# Fitting a minibinder to a bacterial peptidase M15A domain

A protein surface that mixes oily side chains, charged groups and exposed backbone poses a problem of compromise: a partner must displace water from it without stranding polar groups or crowding its contours. Here that surface belonged to a bacterial Peptidase M15A C-terminal domain-containing protein, and the partner was a 91-residue minibinder. All structures were predicted, and the binding outcomes were computed from them rather than measured.

Target sequence: MAEPRTKNFKPSELRCKCDFCKGEVPNECDPYALRMLQRIRDEVGPLGLSSAYRCARHPEESKKASPGQHFKGVAFDILVPWGVKRMQIVELALKLGAKGFGFANSFLHIDWRVSGEPVSWTYH

Starting binder: MSKRIKLLDAIAEGKKLVVTYEVDGKTETFTVTKKGKEEKFFISLMTFPKYYAIFVLNPEGNLIFPLSKKEKKKFEKFKKAFEEFLKAVNK

Computed backbone of the complex, before any changes:
């Protein structure tokens, strides 16, 4: 299977960057979620990612009792602060079926978790 | 992990929009204001095939309220309160 990618999201930016993977292990992003992210990028312009796929050994994943959405390959942390562009991204993501939304000062987490209704949170 | 939230009510009180909601059985409020000439909020009311959604983006916090199609009255009440709020802040 070819490593997941889209027109504007290359493997190198989708890979886990933990100390074990070091950005050298192929990513396992979900193809559907990745296509939805690409559609958002097509509408709002270039998007930087601080995180996408995370392996099980990633520090944030290893803390969890069960697999997180980044490990499932359906989550992306987008480098977009509070403002109009962030709002546009959230609206589009909701329309495209995203269900998880985490709000940090410098980034927006979105994920295509299996859920009937959207959920949201903030970071401490 | 965040818990599911349920919209209870929304009321325009002058230049404030006061949103009442429930988290795990506990009633909470979320107040939206416009300070000075700058808008410090975004509110989007969205219709989907199986539900409505209200997104409130505010520097102090962000909320997404899913509403079932049976909750159309709550959705319309929020819309009316938001419109009253907008009139108040734009005068």
């Amino acid at each position: 299977m070819a490593e997941p990618r889209t027109k504007n999201f290359k493997p190198s930016e989708l890979r886990c960057k933990c100390d074990f993977c070091k950005g050298e292990v192929p990513n396992e992003c979900d193809p559907y979620a990745l296509r939805m992210l690409q559609r958002i990028r097509d509408e709002v312009g270039p998007l930087g990612l601080s995180s996408a796929y995370r392996c099980a050994r990633h520090p944030e994943e290893s803390k969890k009792a069960s697999p997180g959405q980044h490990f499932k390959g359906v989550a992306f942390d987008i480098l977009v602060p509070w403002g109009v562009k962030r709002m546009q991204i959230v609206e589009l993501a909701l329309k495209l079926g995203a269900k998880g939304f985490g709000f940090a000062n410098s980034f927006l987490h979105i994920d295509w978790r299996v859920s009937g209704e959207p959920v949201s949170w903030t970071y401490h | 992990m965040s818990k599911r939230i349920k919209l209870l009510d929304a009321i325009a009180e002058g230049k404030k929009l006061v949103v009442t909601y429930e988290v795990d059985g506990k009633t909470e409020t979320f107040t939206v204001t416009k300070k000075g000439k700058e808008e410090k909020f975004f509110i989007s009311l969205m219709t989907f095939p199986k539900y409505y959604a209200i997104f409130v983006l505010n520097p102090e916090g962000n909320l997404i309220f899913p509403l079932s199609k049976k909750e159309k009255k709550k959705f319309e009440k929020f819309k009316k309160a938001f419109e009253e709020f907008l009139k108040a802040v734009n005068k």

Each mutant was made from the running best, initially the starting binder, and compared with it. The starting binder could not be placed on the target with confidence.

## 1. Positions 4, 39 and 57

The first mutant combined R to A at position 4, E to F at position 39 and L to V at position 57. The predicted verdict was a loss. Two substitutions removed charges from binder loops, and the third shortened a side chain on strand 5. Neither design had a reliable pose, so contacts could not explain the result.

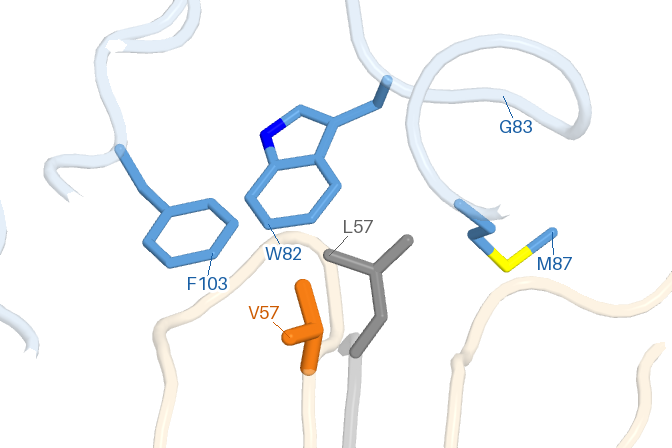
L to V at position 57 near target W82, G83, M87 and F103, with the old side chain gray, the new one orange and target residues blue. Each close-up shows one of several predicted models, with close polar atoms joined by dashes; only those that persist from model to model count as bonds in the text.

## 2. Position 64

The mutant with I to M at position 64 looked, by prediction, like neither a better nor a worse binder than the running best. It did settle into a defined pose, in which M64, on binder strand 6, lay against target L94, F101 and F103 and made a backbone hydrogen bond to target S120. These contacts brought no clear advantage, and the substitution was set aside.

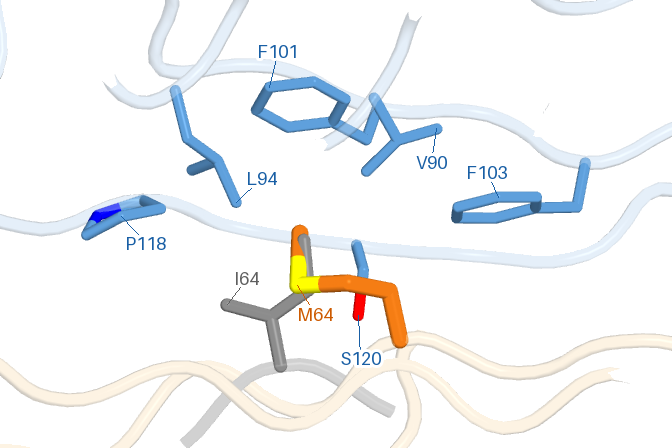
I to M at position 64, with target L94, F101, F103 and S120.

## 3. Position 55

F to D at position 55 gave what was predicted to be a poorer binder than the running best. No trustworthy pose showed why, although a carboxylate on binder strand 5 would plausibly have been costlier to bury than an aromatic ring.

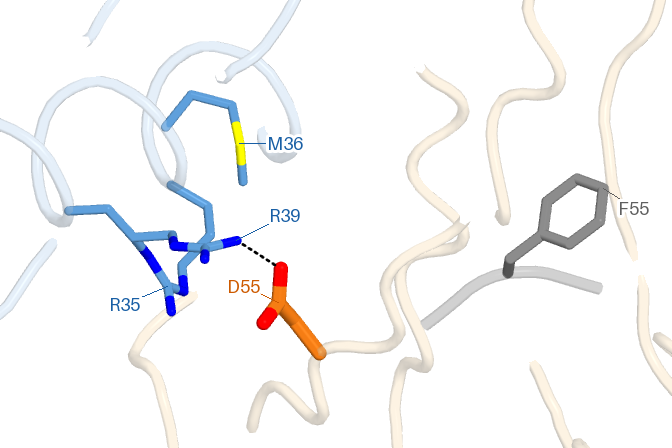
F to D at position 55, with target R35, M36 and R39 and the old binder laid onto the new pose.

## 4. Position 59

With P to E at position 59, interaction with the target was predicted to be disfavoured. Proline restricts the backbone, so its removal may have loosened this binder loop, but the placement was too uncertain to offer any explanation from contacts.

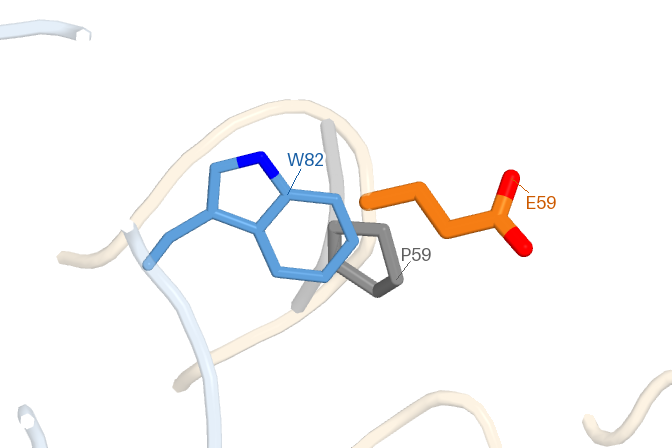
P to E at position 59, with target W82 and the old binder superimposed on the new pose.

## 5. Position 64

With I to L at position 64, computed affinity improved over the running best. The previously unplaced binder now rested L64 against target V90, L94, F101 and F103, with a backbone hydrogen bond to target S120. Isoleucine, methionine and leucine are all hydrophobic, so shape probably mattered: leucine branches farther from the backbone than isoleucine and is less flexible than methionine. L64 was carried forward.

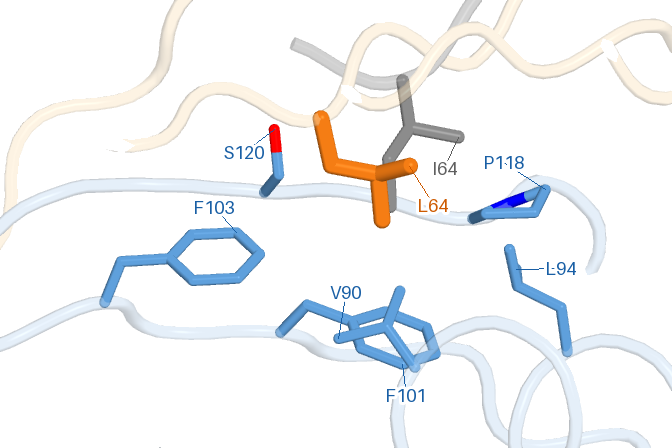
I to L at position 64, with target V90, L94, F101, F103 and S120.

## 6. Position 58

N to T at position 58 was predicted to be highly beneficial for binding. Both residues only grazed target W82, so direct contact did not explain the gain. Threonine suits β-strands better than asparagine and may have steadied binder strand 5.

Elsewhere, binder S44 gained contact with target M87 and E91. Binder K3 lost its backbone hydrogen bond with target T122, while binder Y51 and L64 parted from target L94 and V90, respectively. T58 was kept.

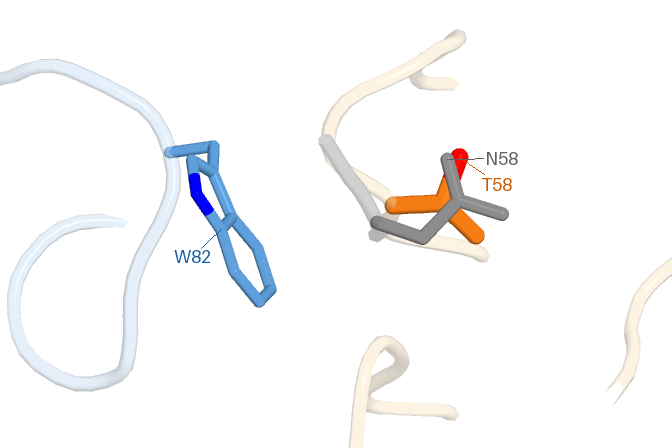
N to T at position 58, with target W82.

## 7. Positions 43, 62 and 66

This mutant carried I to Y at position 43, N to F at position 62 and P to Y at position 66. The computed verdict was a large loss. Previously, binder I43 had brushed target M87, binder N62 had hydrogen-bonded to target R86 and touched F103, and binder P66 had met target P118. With the added rings, no reliable pose remained. Crowding or loss of the hydrogen bond could have contributed, but no substitution was isolated.

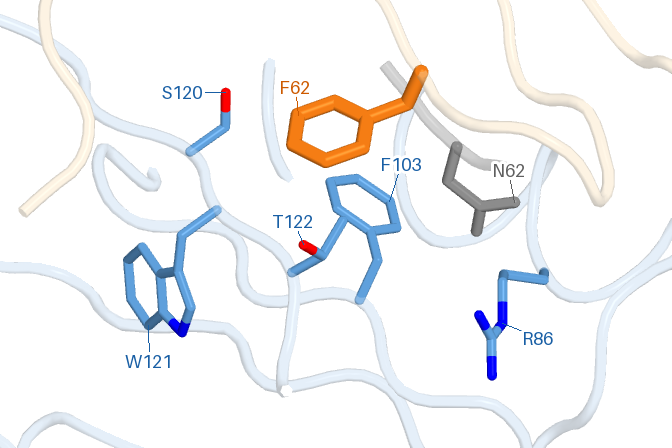
N to F at position 62, with target R86, F103, S120, W121 and T122.

## 8. Position 66

The mutant with P to F at position 66 looked like a better binder than the running best in the model. Proline had touched only target P118, whereas phenylalanine also reached L94, F101 and V119, although binder L64 gave up target L94. Either the broader hydrophobic contact or the removal of proline, which lacks a backbone NH and fits strands poorly, could have helped. F66 was retained.

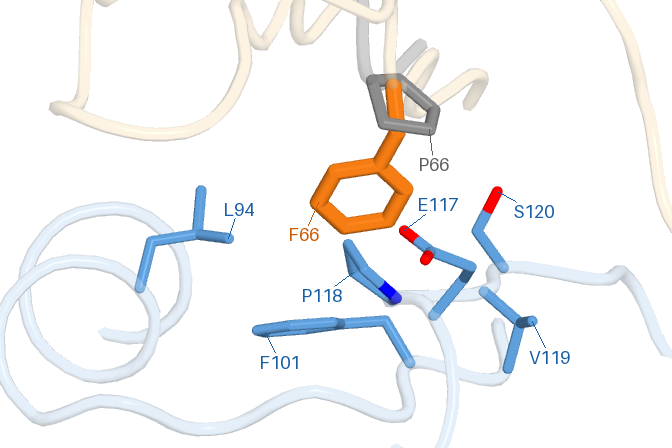
P to F at position 66, with target L94, F101, P118 and V119.

## 9. Position 42

F to Y at position 42 left predicted binding on par with the running best. On binder strand 4, either ring lay against target W82, G83, V84 and M87. The hydroxyl apparently added nothing useful, and F42 stayed.

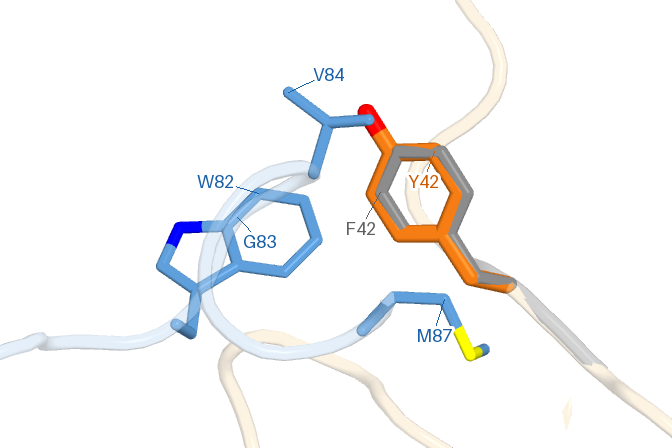
F to Y at position 42, with target W82, G83, V84 and M87.

## 10. Positions 3, 46 and 55

With K to M at position 3, M to E at position 46 and F to Y at position 55, interaction was predicted to be strongly disfavoured. Binder M46 had rested on target E91 and L94, whereas E46 brought a negative charge close to that same glutamate. Binder Y55 kept the contacts with target M87, V90 and F103 but carried a hydroxyl into nonpolar surroundings. Repulsion and the cost of burying a polar group were both plausible causes.

The loss came despite new contacts. Where binder K3 had only skimmed the target, M3 made a backbone hydrogen bond with target T122 and touched H124. Binder M1 and T58 gained backbone hydrogen bonds to target H124 and W82, respectively, and binder A53 met target L94.

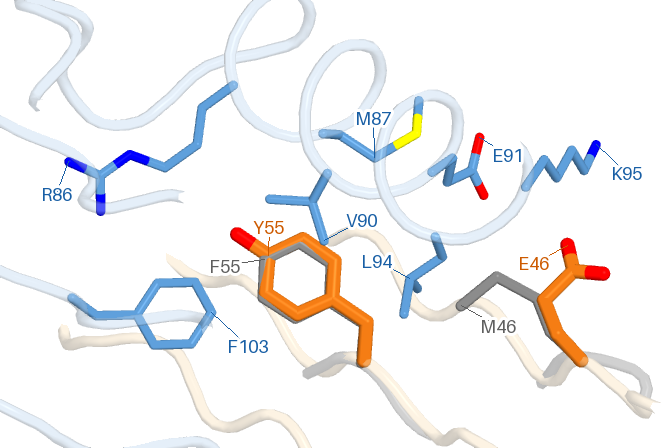
F to Y at position 55 and M to E at position 46, with target M87, V90, E91, L94 and F103.

## 11. Position 41

With F to A at position 41, computed affinity declined relative to the running best. This binder loop residue had scarcely reached target W82, and alanine made no lasting contact, although binder T58 gained a backbone hydrogen bond to that tryptophan. So faint a contact hardly explained the decline; the ring may instead have supported the binder's own loop.

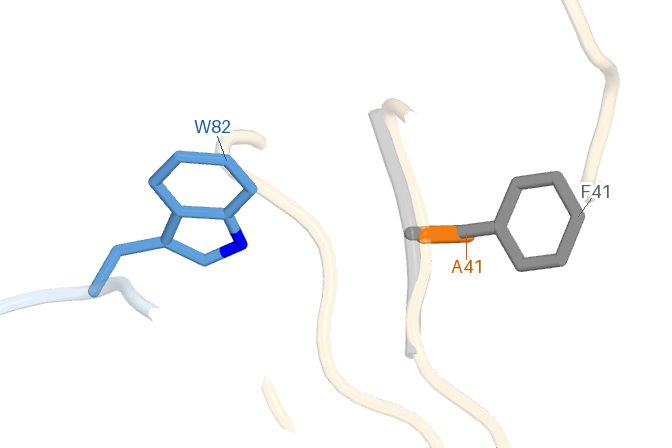
F to A at position 41, with target W82.

## 12. Positions 4, 57 and 62

Together, R to W at position 4, L to I at position 57 and N to Y at position 62 were predicted to be highly detrimental. Binder W4 removed a positive charge near target R113 and touched W121 as well as V119. However, binder I57 lost contact with target R86, and binder Y62 lay against target W82, R86 and F103 without asparagine's hydrogen bond. Binder F42 and P59 also left target W82.

As in mutant 7, a ring at position 62 accompanied a large loss, suggesting a preference for a small polar residue, though neither mutant tested this alone.

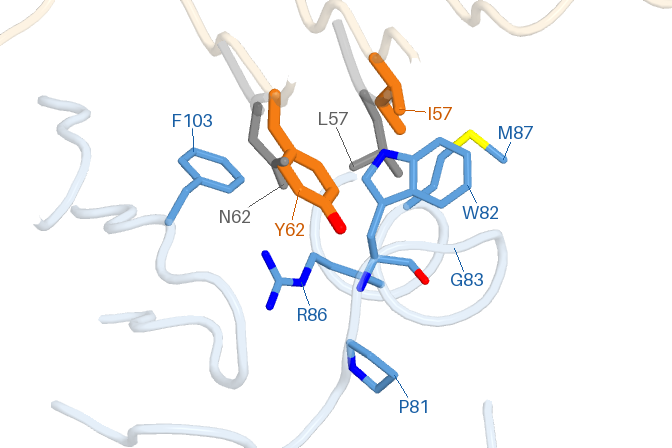
N to Y at position 62 and L to I at position 57, with target W82, R86, M87 and F103.

## 13. Position 42

For F to L at position 42, the predicted verdict was a gain. Leucine kept the contacts with target V84 and M87 but released W82 and G83, so added contact was not the explanation. An aliphatic side chain may have fitted the start of the target helix more comfortably than either phenylalanine or tyrosine. L42 was carried forward.

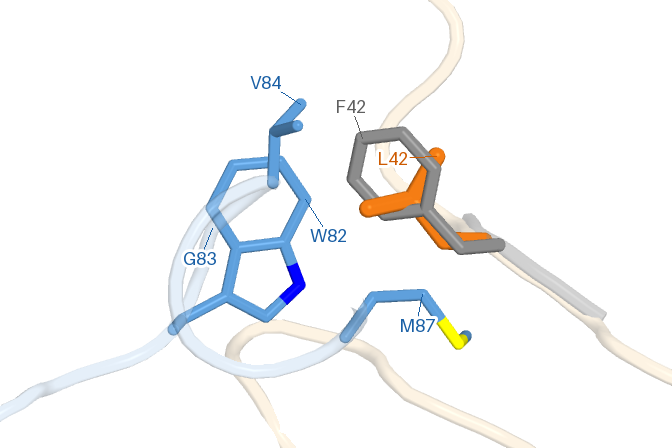
F to L at position 42, with target W82, G83, V84 and M87.

## 14. Positions 40, 55 and 62

K to S at position 40, F to I at position 55 and N to S at position 62 gave a binder expected to surpass the running best. Binder S40, like lysine, only brushed target W82. Binder I55 kept target M87 and V90 while exchanging F103 for L94, and binder S62 preserved both the hydrogen bond to target R86 and the contact with F103.

Binder I5 gained a backbone hydrogen bond with target S120, and binder L42 reached target W82 and G83. Binder S44 and M46 lost packing against target E91 and L94, respectively. Smaller side chains may have let the binder seat more comfortably, but the credit belonged to the set, and all three were kept.

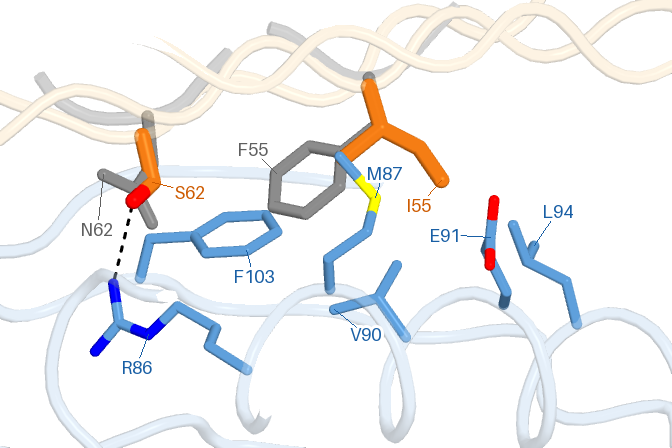
F to I at position 55 and N to S at position 62, with target R86, M87, V90, L94 and F103.

## 15. Position 59

With P to D at position 59, the modelled interaction was essentially unaffected. Both residues lay against target W82, and proline stayed. Glutamate had fared worse in mutant 4, but on a different background, so neither a need for proline nor a ban on negative charge followed.

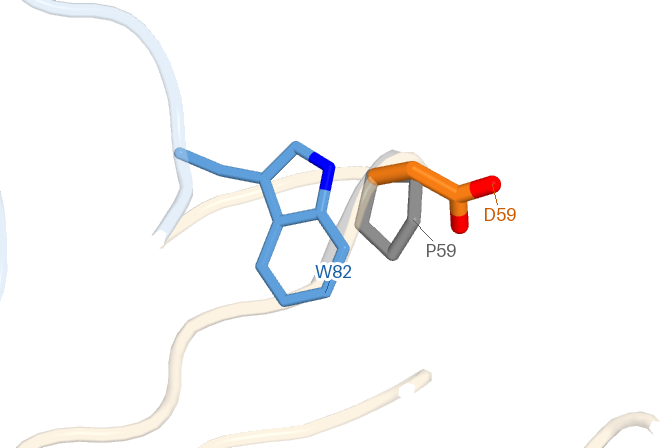
P to D at position 59, with target W82.

## 16. Position 66

With F to S at position 66, computed affinity was on par with the running best. Serine kept target P118 but lost L94, F101, V119 and S120, while binder I5 gained target W121. This tolerance suggested that mutant 8 had owed more to removing proline than to adding a ring, although the background had since changed. F66 stayed.

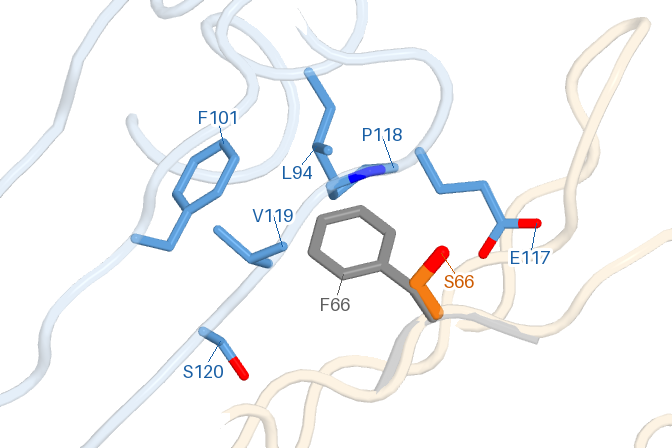
F to S at position 66, with target L94, F101, P118, V119 and S120.

## What the target asks of a binder

The best design overall was mutant 14, which differed from the start by carrying S40, L42, I55, T58, S62, L64 and F66. It had a confidently modelled interface and was predicted to bind far better than the starting binder.

Final binder: MSKRIKLLDAIAEGKKLVVTYEVDGKTETFTVTKKGKEESFLISLMTFPKYYAIIVLTPEGSLLFFLSKKEKKKFEKFKKAFEEFLKAVNK

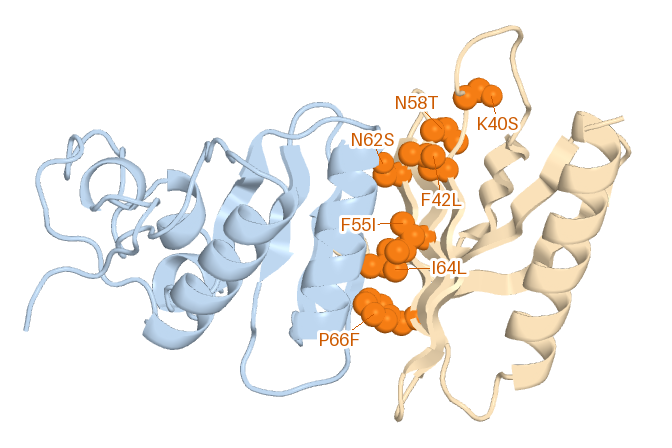
The final complex, with the target pale blue, the binder pale orange and side chains that differ from the start as orange spheres.

The predictions favoured a sheet with a largely hydrophobic face. Binder L42, M46, F48, I55 and L57 covered the target helix from V84 to K95, while binder L64 met target L94, F101 and F103. Leucine was the preferred residue among those tried at binder positions 42 and 64. Threonine at 58 and phenylalanine at 41 appeared to help indirectly, and position 66 accepted serine about as well as phenylalanine.

Hydrogen bonds bordered this face: binder S62 to target R86, binder S44 to target E91, and backbone bonds from binder I5 and L64 to target S120. The predictions argued against aspartate at binder position 55, alanine at 41 and proline at 66. Less certainly, because the evidence came from combined substitutions, they favoured keeping negative charge away from target E91 and offering target R86 a small hydrogen-bonding side chain at binder position 62 instead of an aromatic ring.